Q: A glutamine sits among isoleucines on the last strand of the target, a DUF424 domain-containing protein. How does the starting nanobody meet it?

Target: MKFLFWAKIHEIKDDLVVAICDEELLGKKIKIKENFEIEISEEFYGGKLIDEKNAIELIKKATIANLFGNKIVEIAIRENLIEKENVIEFKGIKHAQIIEL

Starting binder: DVQLVESGGGLVQPGGSLRLSCAASESRFSLISMAWYRQGPGEQRELVAVILSSGSISYADSVKGRFTISRDNAKNMVYLLMSNLRPEDTAVYYCNRLGNEPWGQGTQVTVSS

Predicted structure:
Amino acid sequence: MKFLFWAKIHEIKDDLVVAICDEELLGKKIKIKENFEIEISEEFYGGKLIDEKNAIELIKKATIANLFGNKIVEIAIRENLIEKENVIEFKGIKHAQIIEL
Amino acid sequence: DVQLVESGGGLVQPGGSLRLSCAASESRFSLISMAWYRQGPGEQRELVAVILSSGSISYADSVKGRFTISRDNAKNMVYLLMSNLRPEDTAVYYCNRLGNEPWGQGTQVTVSS
């Protein structure tokens, strides 16, 4: 079974902002502290479900790629689209921002 | 071209406060998550605080409750308010786009009695 990812494209002036998260994370909130949480919002990530191949292609086309989730981030590392040192974690869930140009 | 300029560092006594500023010449600033990092003498650069483009915030355990990150998207600024400073907070502080080049010169914070 292949993994799927939520992906949303935001075209803003000269930028192609691609937001991708692991399928299971859409709409989830990660509680960092009692008063601090991270939301993987449907507004930002909730576009289409795509497979790994299409996710890789979108990341390569993006001027800004915003990736949330262990699966999509590990794929980006494997594909040499980001280095491990550029990944941050929130309660064990990986996040990366790739800025081209 | 993007440039990041950190300021606000200095010499402060333990228990003191400083406010760091980061001016970003990034035209896409409101779309981009930002973080503060620090590097002590002979140490690797470490993540201190993150403010995502969504406005969500996270801190390293070592600074929780003492540091506050904020941003002003209209001015392309990121701030780090540091309170109850300790000698181990001594470092060069950098703002950055979550590890993307370029890096600025940083601003030195020295906490010493």

A: Numbering runs sequentially along each chain, without an antibody scheme. That glutamine is target Q97, which hydrogen-bonds with binder S33 in CDR1 and R97 and N100 in CDR3. CDR1 also covers target I12, D15 and I64, while CDR2 lies against F36, I38, I88 and F90. All structures and binding changes here are computed predictions, not observations.

Q: With that binder as the template, what would you expect from the CDR3 mutations L98G and N100Q?

A: Expect weaker binding, likely. Glycine gives up leucine's packing against target I88 and Q97, and the longer Q100 loses asparagine's hydrogen bonds to the backbone of target Q97 and I99. Either loss could be responsible.

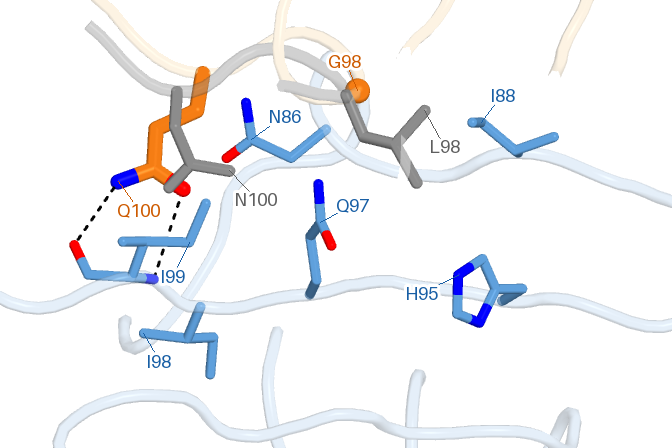
L98G and N100Q near target I88, Q97 and I99, with old side chains gray, new ones orange and target residues blue. Only one of the repeated predictions is pictured each time, with dashes for its possible hydrogen bonds; the description keeps to bonds found in a majority of the models.

Q: With L31F and S33T in CDR1, does the binder become less sticky?

A: Yes, it is predicted to be less sticky. F31 keeps target I12 and reaches H10, V17 and F44, but leaves I64. T33 adds a hydrogen bond to target H95. These gains bring no benefit, and the contacts don't settle why.

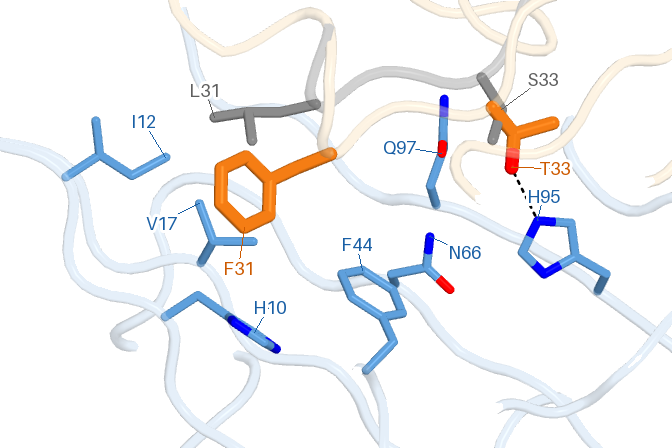
L31F and S33T with target H10, I12, V17, F44, H95 and Q97.

Q: Does the candidate with S33G and S56R bind more tightly than the template?

A: No, predicted binding is weaker. G33 retains the backbone bond to target Q97, and R56 in CDR2 adds a salt bridge to E39. However, binder R28 loses its salt bridge to target D15, so one charge pair may merely replace another.

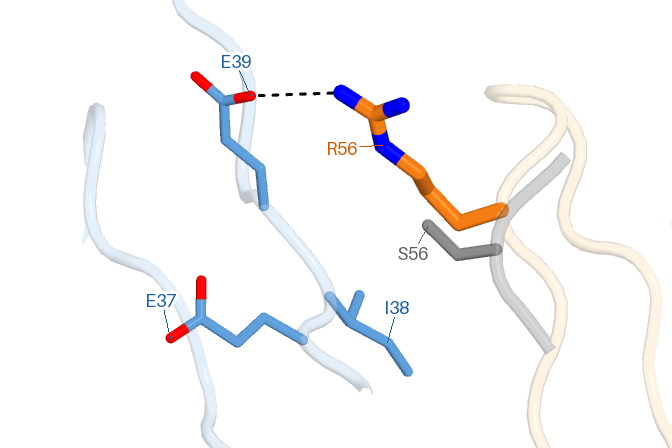
S56R beside target E37, I38 and E39.

Q: What would you expect from R97V with N100L?

A: Expect much weaker binding, with no reliable pose. Both original CDR3 residues hydrogen-bond to target Q97 and rest against I99. Leucine has no amide to offer the target backbone, and valine lacks arginine's reach, which may undermine this edge of the interface.

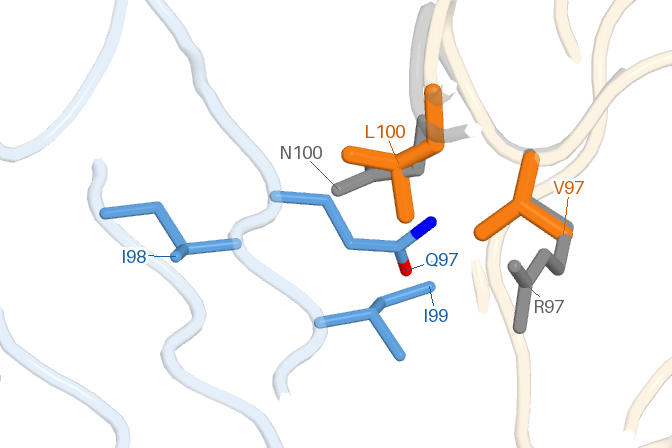
N100L and R97V, laid onto the earlier pose, near target Q97, I98 and I99.

Q: Do S56T and R97Y make it less sticky?

A: Yes, far less, by prediction. T56 touches target I38 as serine does. Y97 still meets target I99 but drops the backbone bond to Q97, and binder N100 loses its bond to I99. The rigid ring may disturb CDR3, though it isn't tested alone.

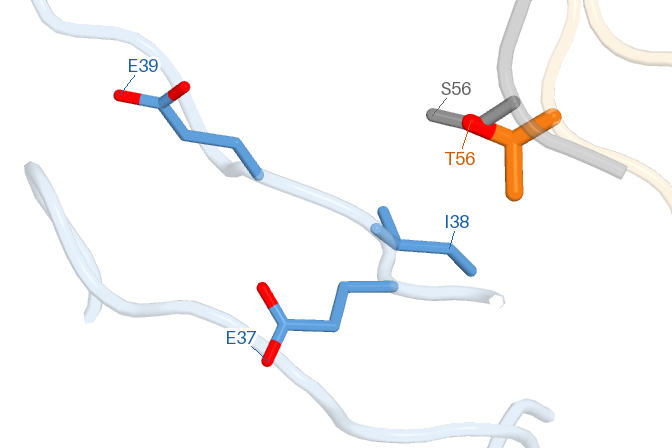
S56T beside target E37, I38 and E39.

Q: Does S33E with S58V bind more tightly than the template?

A: Yes, it is predicted to bind more tightly, and it becomes the template. E33 keeps the backbone bond to target Q97, while its longer side chain packs against H95 and Q97 and hydrogen-bonds to N66 and H95. In CDR2, V58 extends serine's contact with target F90 to I32 and I38. A carboxylate among polar partners and a greasy group among hydrophobic ones could both help.

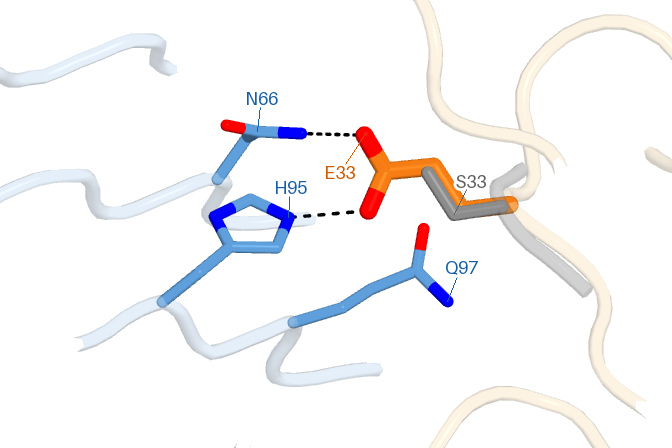
S33E with target N66, H95 and Q97.

Q: What would you expect if L52H and N100D were applied next?

A: Expect far weaker binding, without a dependable pose. In CDR2, a polar ring replaces the leucine lying against target I38 and F90. Aspartate resembles N100 in shape but cannot donate a side-chain hydrogen bond to the target backbone. Either could be costly.

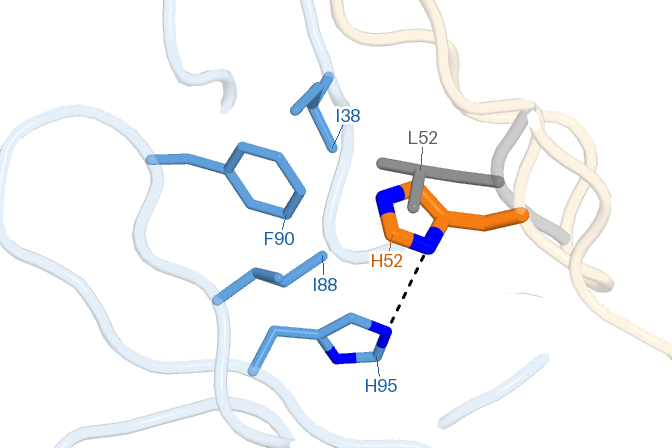
L52H near target I38, I88, F90 and H95.

Q: Is the L52M, S56N candidate less sticky?

A: Yes, less sticky in the prediction. M52 preserves the contacts with target I38 and F90, and N56 adds a bond to the backbone of E39. But binder V50 leaves target F90 and binder S53 leaves F44, suggesting that CDR2 sits less snugly.

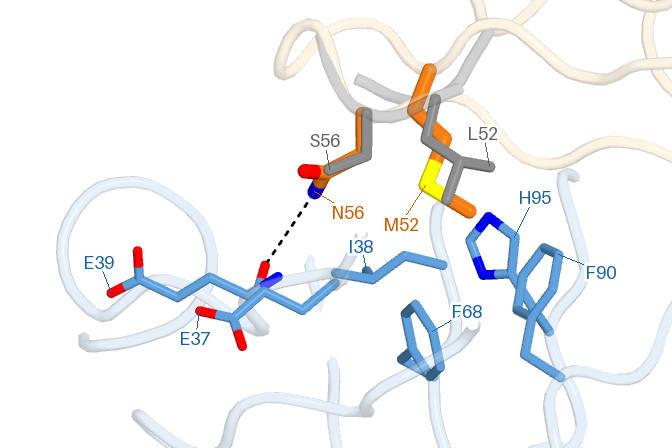
L52M and S56N with target I38, E39, F68 and F90.

Q: Does L52A with G99N bind more tightly than the template?

A: No, modelled binding is much weaker. Alanine seems too short for target I38 and F90 and makes no lasting contact. In CDR3, where glycine only grazes target N86, N99 hydrogen-bonds to E85 and N86. That apparently cannot offset the lost packing and binder E33's broken bond to target N66.

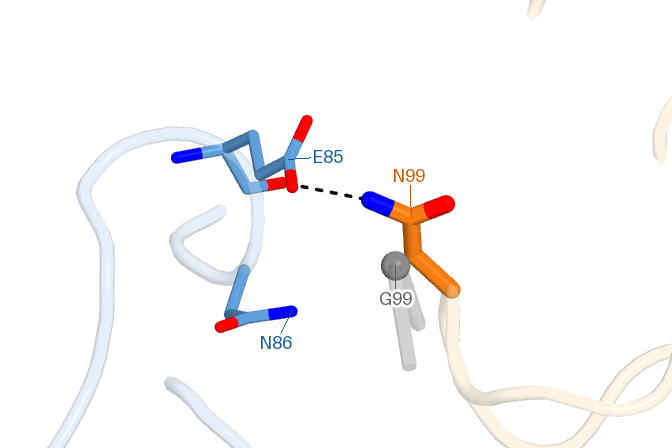
G99N beside target E85 and N86.

Q: What would you expect from S53A and V58P in CDR2?

A: Expect stronger binding, probably, so both mutations join the template. A53 meets target F44 as serine does, but without a hydroxyl. P58 keeps target I38 and F90 and trades I32 for F36. Small nonpolar groups plausibly suit these aromatic neighbours, though their separate contributions are unknown.

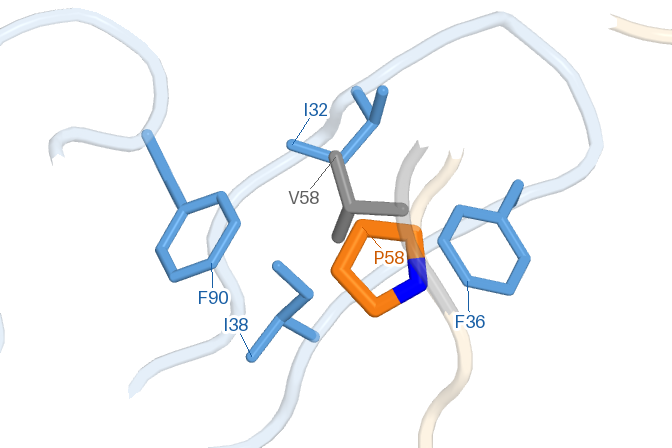
V58P among target I32, F36, I38 and F90.

Q: With L31P and P58Y, does it become less sticky?

A: Yes, the prediction is less sticky. P31 abandons leucine's contacts with target I12, D15 and I64, and neighbouring binder R28 and I32 lose packing too, so proline may distort CDR1. Y58 keeps target I38 and F90 while swapping F36 for I32.

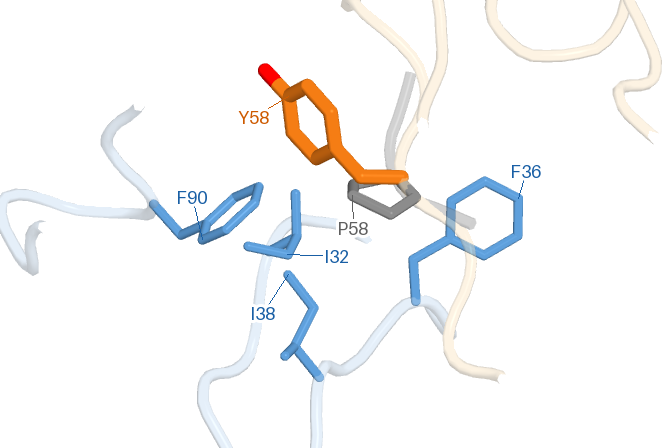
P58Y among target I32, F36, I38 and F90.

Q: Does L52D with G99F bind more tightly than the template?

A: No, computed binding is far weaker, and the pose shifts. D52 loses hold of target I38 and F90, a greasy surface ill suited to a charge. F99 gains packing against target N86, but binder R28 and I32 come off target I64, and binder E33 loses N66.

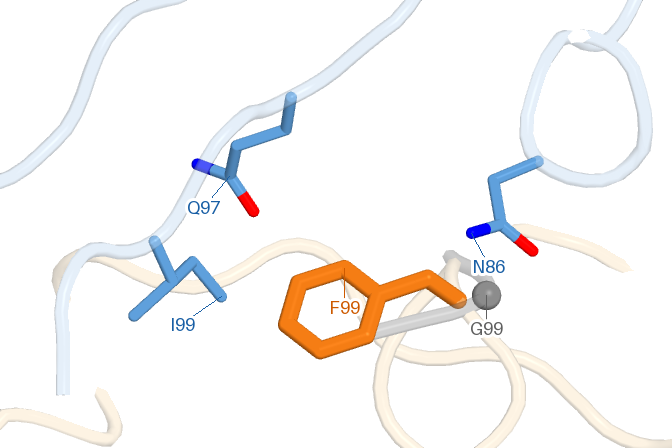
G99F near target N86, Q97 and I99.

Q: What would you expect from I32L and G99Y?

A: Expect much weaker binding, likely. Binder L32 keeps target I99 but loses I64. Y99 packs against target I88, H95, A96 and Q97 and makes new hydrogen bonds, yet binder L98 parts from Q97 and binder V50 from F90. The ring may win its place by displacing useful contacts.

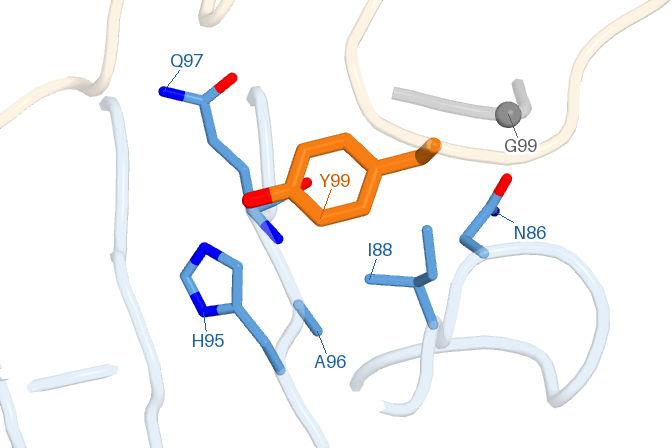
G99Y with target I88, H95, A96 and Q97, the old binder laid onto the new pose.

Q: Do P58N and G99N leave it less sticky?

A: Yes, much less, as modelled. Polar N58 retains target F90 but loses F36 and I38. N99 again bonds to target E85 and N86, while binder L31 slips off D15 and I64. New hydrogen bonds seem a poor exchange for this packing.

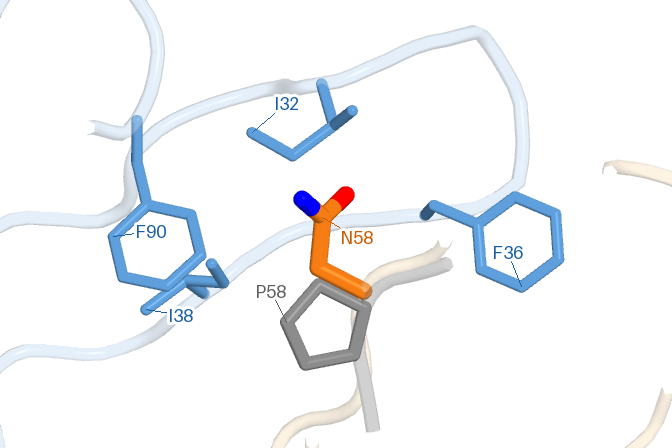
P58N near target I32, F36, I38 and F90.

Q: Does V50Y with G99I bind more tightly than the template?

A: No, predicted binding is weaker. Y50 in CDR2 adds target I88 to valine's contact with F90, while the new isoleucine, like glycine, only brushes N86. Binder R28 and I32 lose target I64, and binder E33 loses N66, so the added bulk may unseat CDR1.

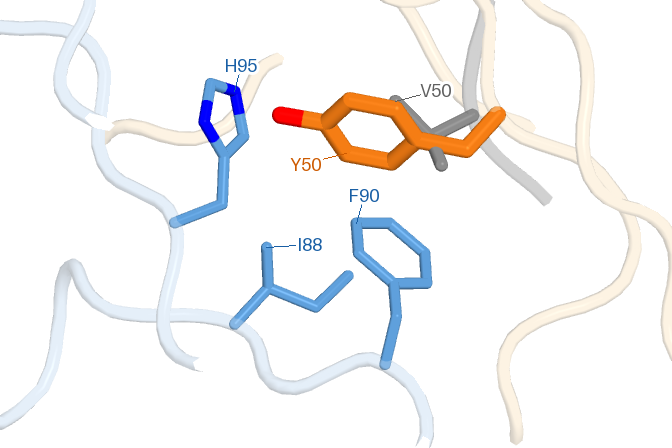
V50Y beside target I88, F90 and H95.

Q: What would you expect from L31Q and S56P?

A: Expect roughly unchanged binding, so the template stays. Q31 keeps target I12 but loses D15 and I64, and P56 leaves I38, merely skimming F36. Binder P58 loses target I38 and F90, but binder I57 picks up target I32 and I38, and binder Y59 bonds to the backbone of E89, perhaps compensating.

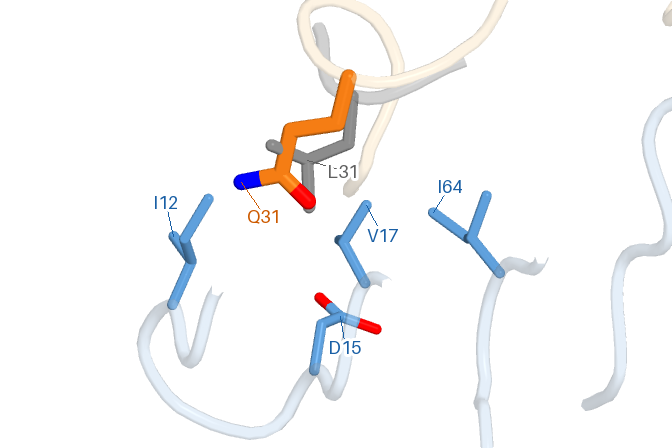
L31Q near target I12, D15, V17 and I64.

Q: Which design comes out best overall?

A: The one carrying S33E, S53A and proline at 58, reached through S58V and then V58P. It is predicted to bind better than the starting nanobody, with a confidently modelled interface.

Final binder: DVQLVESGGGLVQPGGSLRLSCAASESRFSLIEMAWYRQGPGEQRELVAVILASGSIPYADSVKGRFTISRDNAKNMVYLLMSNLRPEDTAVYYCNRLGNEPWGQGTQVTVSS

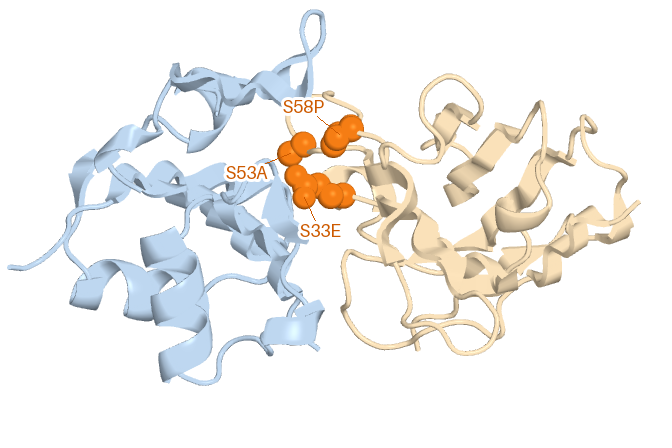
The final complex, with the target pale blue, the binder pale orange and side chains that differ from the start as orange spheres.

Q: What does this target want from a binder?

A: Mutations come in pairs, so each preference is an inference. The predictions favor compact nonpolar side chains in CDR2: valine at 50, leucine at 52, alanine at 53 and proline or valine at 58, covering target F36, I38, F44 and F90. In CDR1 they favor glutamate at 33, reaching target N66, H95 and Q97, with binder R28, L31 and I32 around target I64, although glutamine at 31 appears tolerable alongside P56. In CDR3 they favor keeping R97 against target I99, L98 against I88 and Q97, and the N100 amide bonded to the target backbone.

They disfavor shortening binder L52 or making it polar, placing asparagine or tyrosine at 58, and replacing binder G99, since every candidate that does so fares worse. An added hydrogen bond or salt bridge seems to count for little when established packing gives way.